The binder, a nanobody, covered a mostly helical surface of a Myb-like domain-containing protein from Pentapetalae. One helical stretch offered lysines, an asparagine and a glutamate, another set an aspartate among hydrophobic side chains, and the loop beyond it added prolines and aromatic rings.

Target sequence: MASMSSHGSGTWTVTQNKAFEKALAVYDQDTPDRWLNVAKAVGGKTAEEVKRHYALLVEDVKFIESGQVPFPYRTSGGGNQG

Starting nanobody sequence: EVQLVESGGGVVQPGGSLRLSCAASGFTFSDYLMYWYRQAAGIERELIARITSEGLTAKVDSVKGRFTISRDNSENTMYLQMNSLRAEDTGLYYCAAGPVNYLRPRPGNYKYWGQGTLVTVSS

This is the structural model for those sequences.
């Protein structure tokens, strides 16, 4: 078994993230099956992975609301290709 | 080429309103988390609001009830509706496009930045 990217939100594709947000709107009750249902809607993620992804989203929102987001000082580095 | 172009800045009195736009081109706008930052004179640039690709929003507490972030993916444009403006809202407002996941913003994580649009709230 390969070494796991076990830090919650391992690699998430654009499609998986969009499905995740849509599923949260559908499965918005804290039922026993919530994370299983979200995982089924996302595809390629377990119930535990989607629960962890949700926890990261909640923490991200709290972090932003607090005003503690650090100033991003790296603006160079090839975003502008001619 | 990739461009983010802010517009809608101007001079307003306290209590006034402005609507900022961030027009995007050269990338798949609907895939990106989008951000508004502002920078007042003598202060570090600060994040004020974020909107995900599917429209989930977060904003700093100091602008809650006054600012609304939105996006129109069909027009490749993000907006910031600013109501009840205060002198401390004066500054350059930048849009940025970040990674497509929910990882916390870090230096170097934003792929694209706009040039900024100036908002002046003078009493």
């Amino acid at each position: 078994m390969a070494s796991m990217s076990s830090h919650g939100s391992g690699t998430w594709t654009v499609t998986q993230n969009k499905a995740f947000e849509k599923a949260l709107a559908v499965y918005d009750q804290d039922t026993p099956d919530r994370w299983l249902n979200v995982a089924k809607a996302v595809g390629g993620k377990t119930a535990e992975e989607v629960k962890r992804h949700y926890a990261l989203l909640v923490e991200d929102v709290k972090f932003i609301e607090s005003g503690q987001v650090p100033f991003p000082y790296r603006t160079s580095g090839g975003g502008n290709q001619g | 080429e990739v461009q983010l172009v802010e517009s809608g800045g101007g001079v307003v009195q306290p209590g006034g309103s402005l609507r900022l736009s961030c027009a995007a081109s050269g990338f798949t706008f609907s895939d990106y988390l989008m951000y508004w930052y502002r920078q007042a004179a003598g202060i570090e640039r600060e994040l004020i609001a974020r909107i995900t690709s599917e429209g989930l929003t977060a904003k700093v507490d100091s602008v809650k009830g006054r600012f609304t972030i939105s996006r129109d993916n069909s027009e490749n444009t993000m907006y910031l509706q600013m109501n009840s403006l205060r002198a401390e809202d004066t500054g350059l407002y930048y849009c940025a496009a970040g990674p497509v996941n929910y990882l916390r913003p870090r230096p170097g994580n934003y792929k694209y930045w706009g040039q900024g649009t100036l908002v002046t709230v003078s009493s």

Nothing was measured experimentally; all structures and binding effects were computational predictions. Numbering runs sequentially along each chain, without an antibody scheme. Each variant was built on the working design, the best nanobody up to that point, and compared with it.

The first mutation was E to W at position 54 in CDR2, where the glutamate lay against target K18, E21 and K22. Predicted binding weakened relative to the starting design. Of those three partners, tryptophan kept only E21, although binder Y37 and W113 picked up target F71. An acid probably suited the two lysines better than a bulky ring.

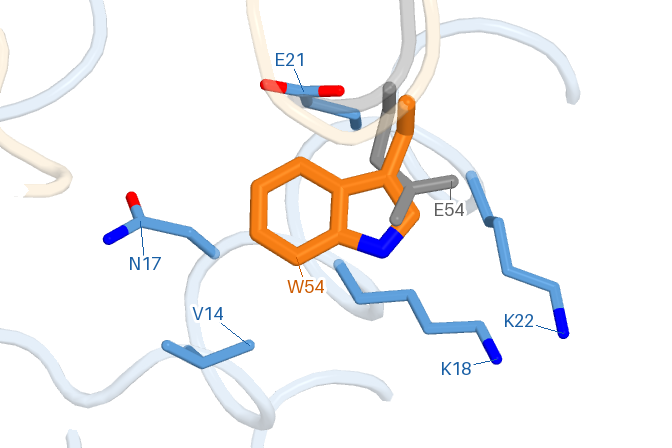
E to W at position 54, with the old side chain gray, the new one orange, and target residues including K18, E21 and K22 blue. Throughout, dashed lines are the polar contacts of just the one model drawn; the description keeps to bonds found in a majority of the models.

Y to L at position 102 replaced a CDR3 tyrosine that touched target F20, H53 and L57 and hydrogen-bonded to E21. As far as predicted binding went, the mutation was roughly neutral, and it was not kept. Leucine only grazed target N17, while binder Y37 gained target F71. The contacts did not explain why the loss cost so little.

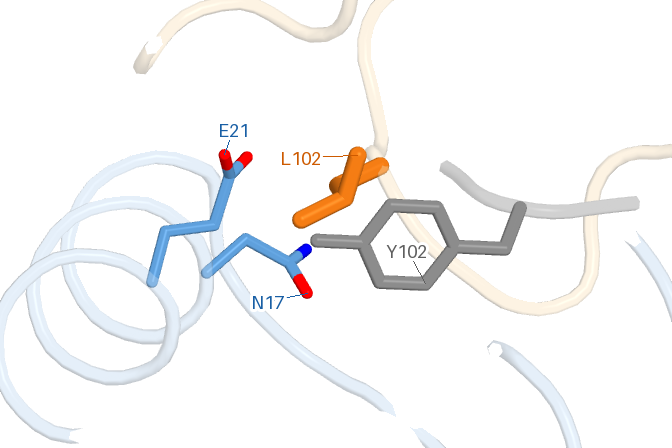
Y to L at position 102 near target N17 and E21, with the old binder overlaid on the new pose.

G to D at position 55 came with A to I at position 58, both in CDR2. The glycine had brushed target E21, and the alanine had rested on V61 and I64. This variant showed greatly reduced binding in the prediction, and could not be placed reliably on the target. Charge repulsion at 55 or crowding at 58 may have been responsible.

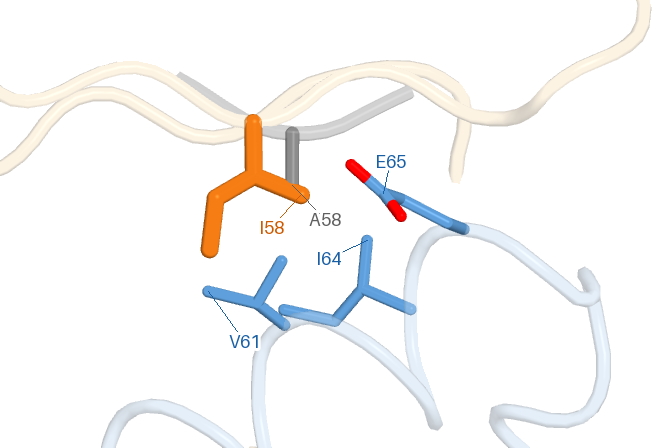
A to I at position 58, with target V61, I64 and E65.

L to Y at position 33 changed a CDR1 residue with no lasting target contact. The mutation was predicted to be favorable for binding and entered the working design. Tyrosine hydrogen-bonded to target N17 and E21, binder S53 met target K18, and binder Y37 and W113 met target F71. The longer, hydroxyl-tipped side chain apparently reached polar partners that leucine could not use.

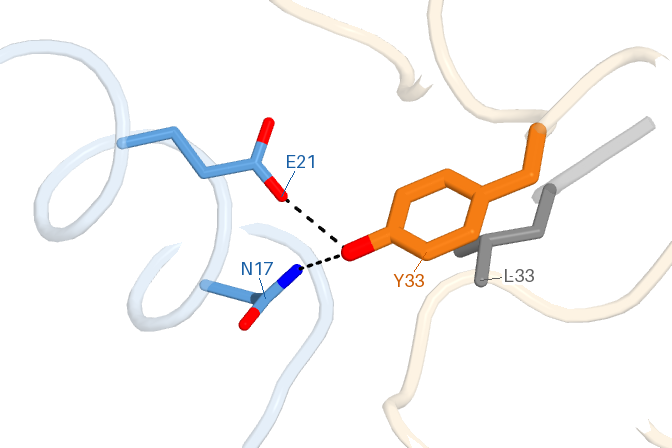
L to Y at position 33, with target N17 and E21.

S to L at position 53 in CDR2 was paired with P to A at position 105 in CDR3. The serine had touched target K18, and the proline F63. Against the working design, the pair was predicted to make a better binder, and both were carried forward. In a shifted pose, leucine lay along target N17 and K18 with a backbone hydrogen bond to E21, while alanine had no regular partner. Binder L103 gained a backbone hydrogen bond to target D60, and binder Y33 lost both its bonds. Added packing or a more flexible CDR3 could have helped, but neither mutation was tested alone.

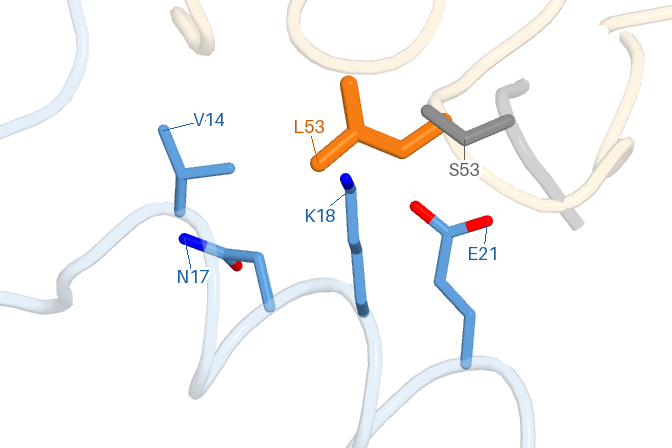
S to L at position 53, with target V14, N17, K18 and E21.

A to I at position 58 was next combined with L to H at position 103 in CDR3. The alanine sat on target V61 and I64, and the leucine on F63, I64 and V69. Predicted binding weakened sharply relative to the working design. The pose moved, with isoleucine keeping alanine's partners and histidine only skimming target D60. Losing leucine's hydrophobic contacts and backbone bond was a plausible cause, though extra bulk at 58 may have contributed.

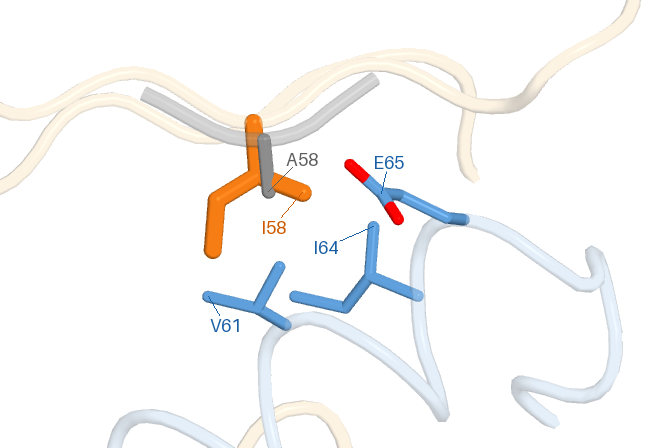
A to I at position 58, beside target V61, I64 and E65.

Y to R at position 102 came with Y to F at position 112, both in CDR3. The first tyrosine by now lay against target H53, L56, L57 and D60, while the second hardly reached N80 and Q81. For modelled binding, the pair was detrimental. Neither new residue held a contact, the pose shifted, and binder L103 lost target D60 and F63. Position 102, with more to lose, was the likelier cause.

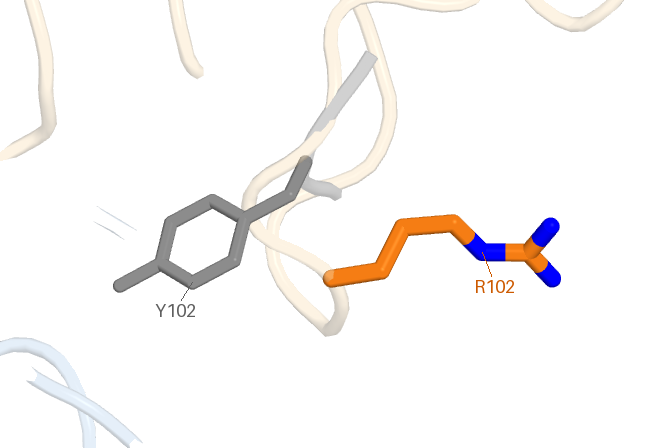
Y to R at position 102, with the old binder overlaid on the new pose and no target residue near enough to draw.

S to D at position 30 in CDR1 accompanied V to M at position 100 in CDR3. The serine had hydrogen-bonded to target K18, and the valine had touched N17. The variant showed much lower predicted binding. Aspartate scarcely met target K18 despite its opposite charge, and methionine leaned on that lysine instead. As the pose shifted, binder E54 lost target K18 and binder D61 lost its backbone bond to target E65. Either mutation might have upset the fit around the lysine.

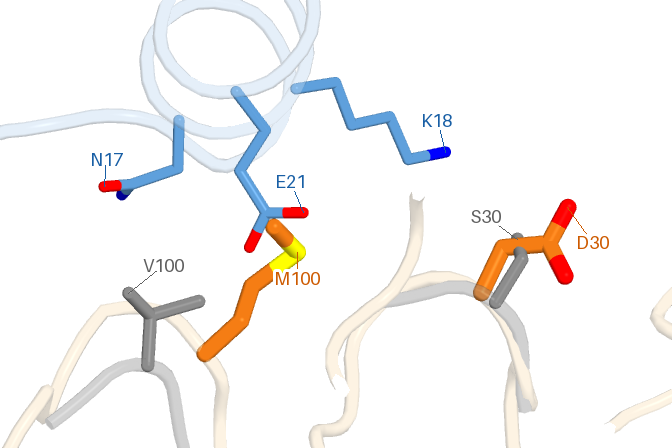
V to M at position 100 and S to D at position 30 near target N17, K18 and E21, with the old binder overlaid on the new pose.

E to S at position 54 removed the glutamate spanning target K18, E21 and K22. This was computed to be unfavorable for binding. Serine hydrogen-bonded to target E21, as did binder Y33, but it reached neither lysine. As with tryptophan, giving up the acid beside those lysines seemed to outweigh the gains.

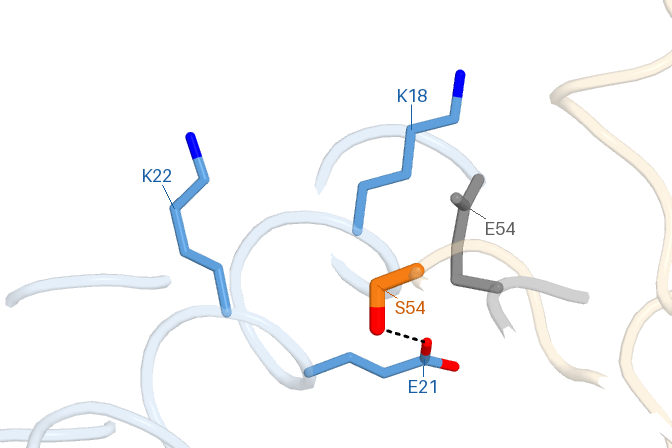
E to S at position 54, with target K18, E21 and K22.

V to P at position 100 replaced the CDR3 valine resting on target N17. Against the working design, it was predicted to give a better binder, and it was kept. Proline settled against target V14, with no contact changes elsewhere. Its nonpolar ring probably suited that valine and may have steadied the loop.

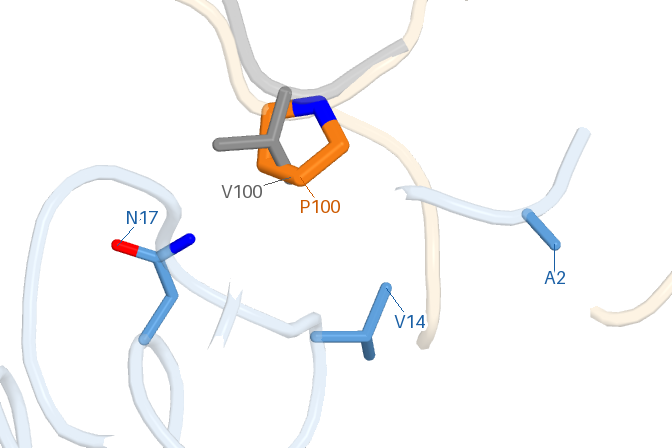
V to P at position 100, with target A2, V14 and N17.

R to L at position 104 was joined by K to T at position 111, both in CDR3. The arginine had touched target F63 and made a backbone hydrogen bond to D60; the lysine had no regular partner. Predicted binding was essentially unchanged, so the working design stood. Leucine preserved both contacts and added packing against target E59 and D60, while threonine stayed unengaged. The positive charge at 104 therefore appeared dispensable.

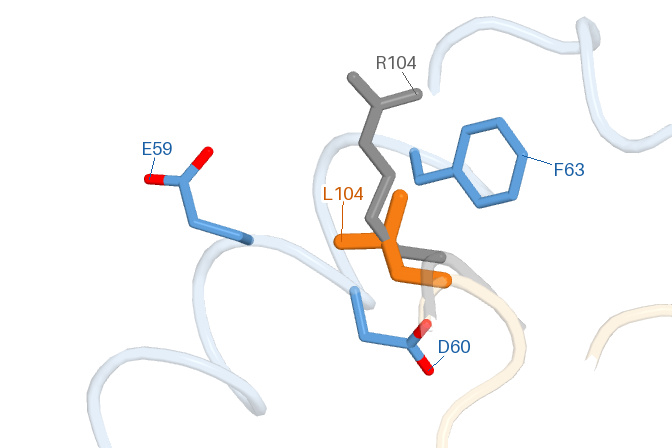
R to L at position 104, with target E59, D60 and F63.

R to E at position 104 altered the same arginine, alongside Y to F at position 110, a CDR3 contact with target P72. As far as computed binding went, the combination was detrimental. Glutamate only grazed target D60, phenylalanine held no contact, and binder Y37, P100 and Y102 each lost an interaction. Repulsion from the target's aspartate was plausible, but could not be separated from the missing hydroxyl at 110.

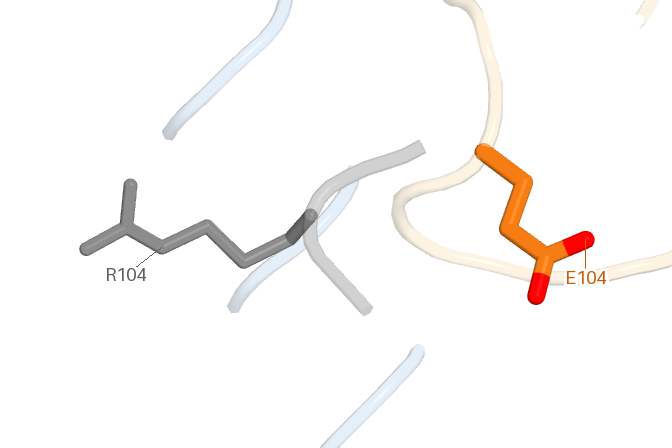
R to E at position 104, with the old binder overlaid on the new pose and no target residue near enough to draw.

Y to G at position 102 removed the ring that lay against target H53, L56, L57 and D60, from a residue that now also hydrogen-bonded to H53. The variant showed reduced binding in the model. Glycine made no lasting contact, and neighboring binder L103 lost target D60, F63 and I64. In this pose, the tyrosine seemed to anchor that part of CDR3.

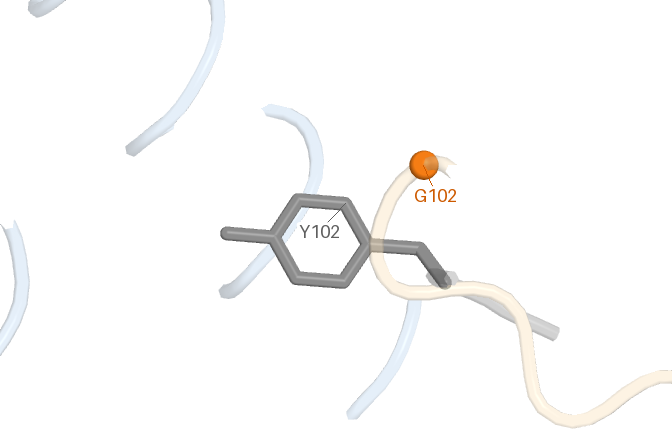
Y to G at position 102, with the old binder overlaid on the new pose and no target residue within drawing range.

R to E at position 50 reversed the charge of a CDR2 residue that formed a salt bridge with target D60 and touched I64. The mutation was predicted to be unfavorable for binding. Glutamate still touched target I64 but put a negative charge beside D60, which pointed to electrostatics as the cause.

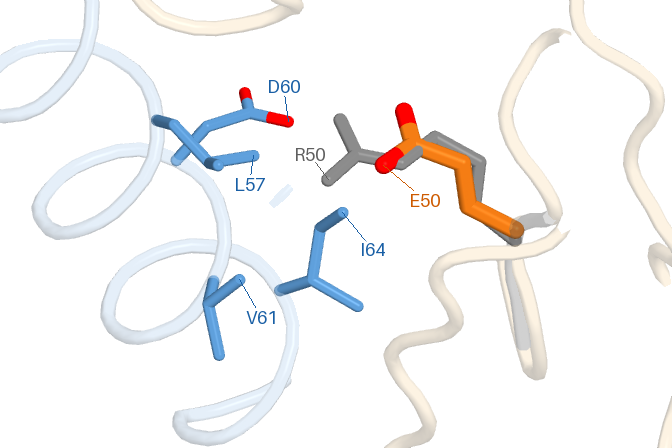
R to E at position 50, with target L57, D60, V61 and I64.

Y to N at position 102 put a small amide in place of the ring on target H53, L56, L57 and D60. Against the working design, it was expected to leave a poorer binder. Asparagine found no stable partner, and binder L103 lost target D60 and F63. Polarity alone apparently could not replace the ring. The earlier tolerance of leucine came before the pose shifted, when tyrosine had a different set of contacts.

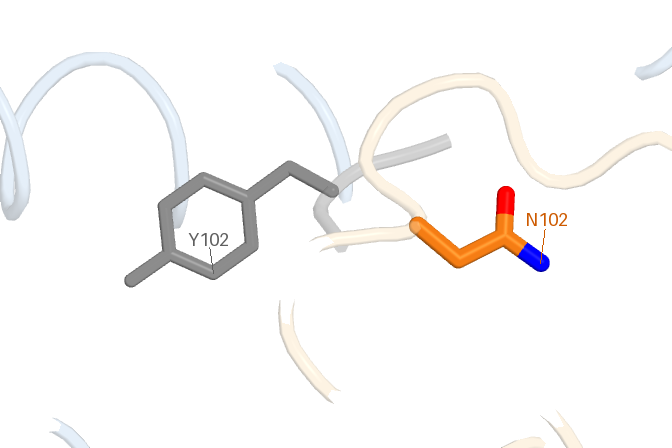
Y to N at position 102, with the old binder overlaid on the new pose and no target residue close enough to show.

L to H at position 53 exchanged the CDR2 leucine lying along target N17 and K18. Predicted binding weakened relative to the working design. Histidine kept both partners and hydrogen-bonded to N17, but the backbone bond to target E21 disappeared. Binder Y33 regained its two hydrogen bonds. The added polar contacts probably did not make up for leucine's fit.

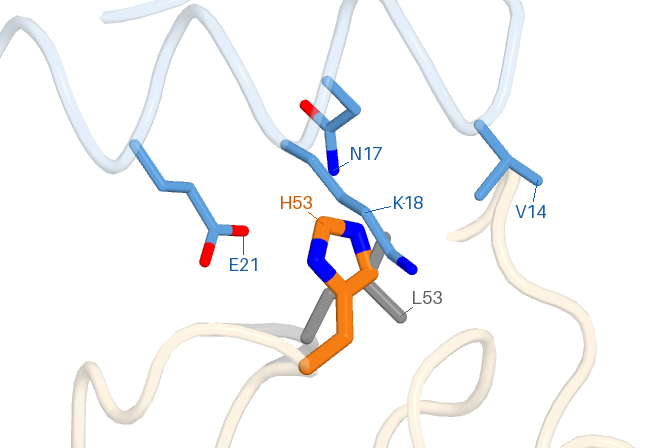
L to H at position 53, with target V14, N17, K18 and E21.

L to W at position 103 enlarged the CDR3 residue seated on target F63 and I64. For predicted binding, this was detrimental. Tryptophan kept target F63 and the backbone bond to D60 but traded I64 for V69. The pose shifted, costing binder Y102 and R104 one hydrogen bond each. The indole was probably too large to fit without displacing its neighbors.

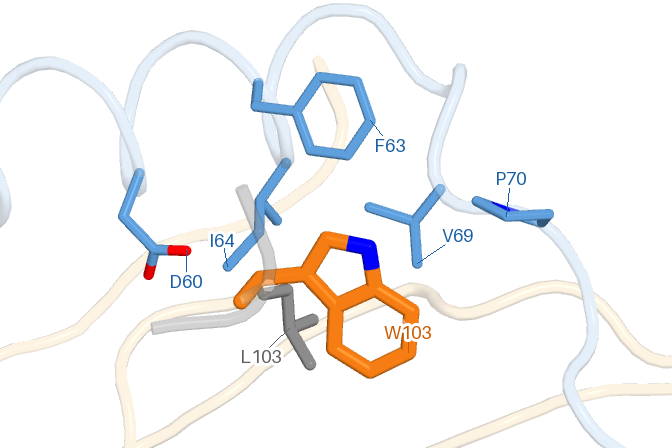
L to W at position 103, with target D60, F63, I64, V69 and P70.

The best design overall carried L to Y at position 33, S to L at position 53, V to P at position 100 and P to A at position 105. It was predicted to bind far better than the start, with a confidently modelled interface.

Final sequence: EVQLVESGGGVVQPGGSLRLSCAASGFTFSDYYMYWYRQAAGIERELIARITLEGLTAKVDSVKGRFTISRDNSENTMYLQMNSLRAEDTGLYYCAAGPPNYLRARPGNYKYWGQGTLVTVSS

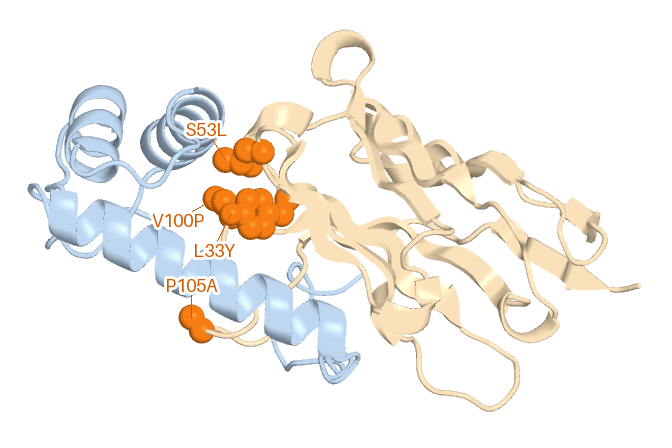
The final complex, with the target pale blue, the binder pale orange, and side chains that differ from the start as orange spheres.

Along the target's V14 to K22 stretch, the predictions favored a binder with proline at 100, leucine at 53 and glutamate at 54, while binder S30 and D31 engaged target K18. Tyrosine was preferred to leucine at 33, although its hydrogen bonds did not persist. Along the target's H53 to I64 stretch, they favored arginine at 50 for the salt bridge, tyrosine at 102 and a medium-sized hydrophobic leucine at 103, with arginine or leucine acceptable at 104. Binder framework residues, including Y37 and W113, covered target F71.

The predictions disfavored an acid facing target D60, small replacements at 102, histidine at 53, and tryptophan at 54 or 103. Isoleucine at 58 remained suspect, having appeared only in two heavily penalized pairs. Extra hydrogen bonds did not improve predicted binding when they came at the expense of existing contacts.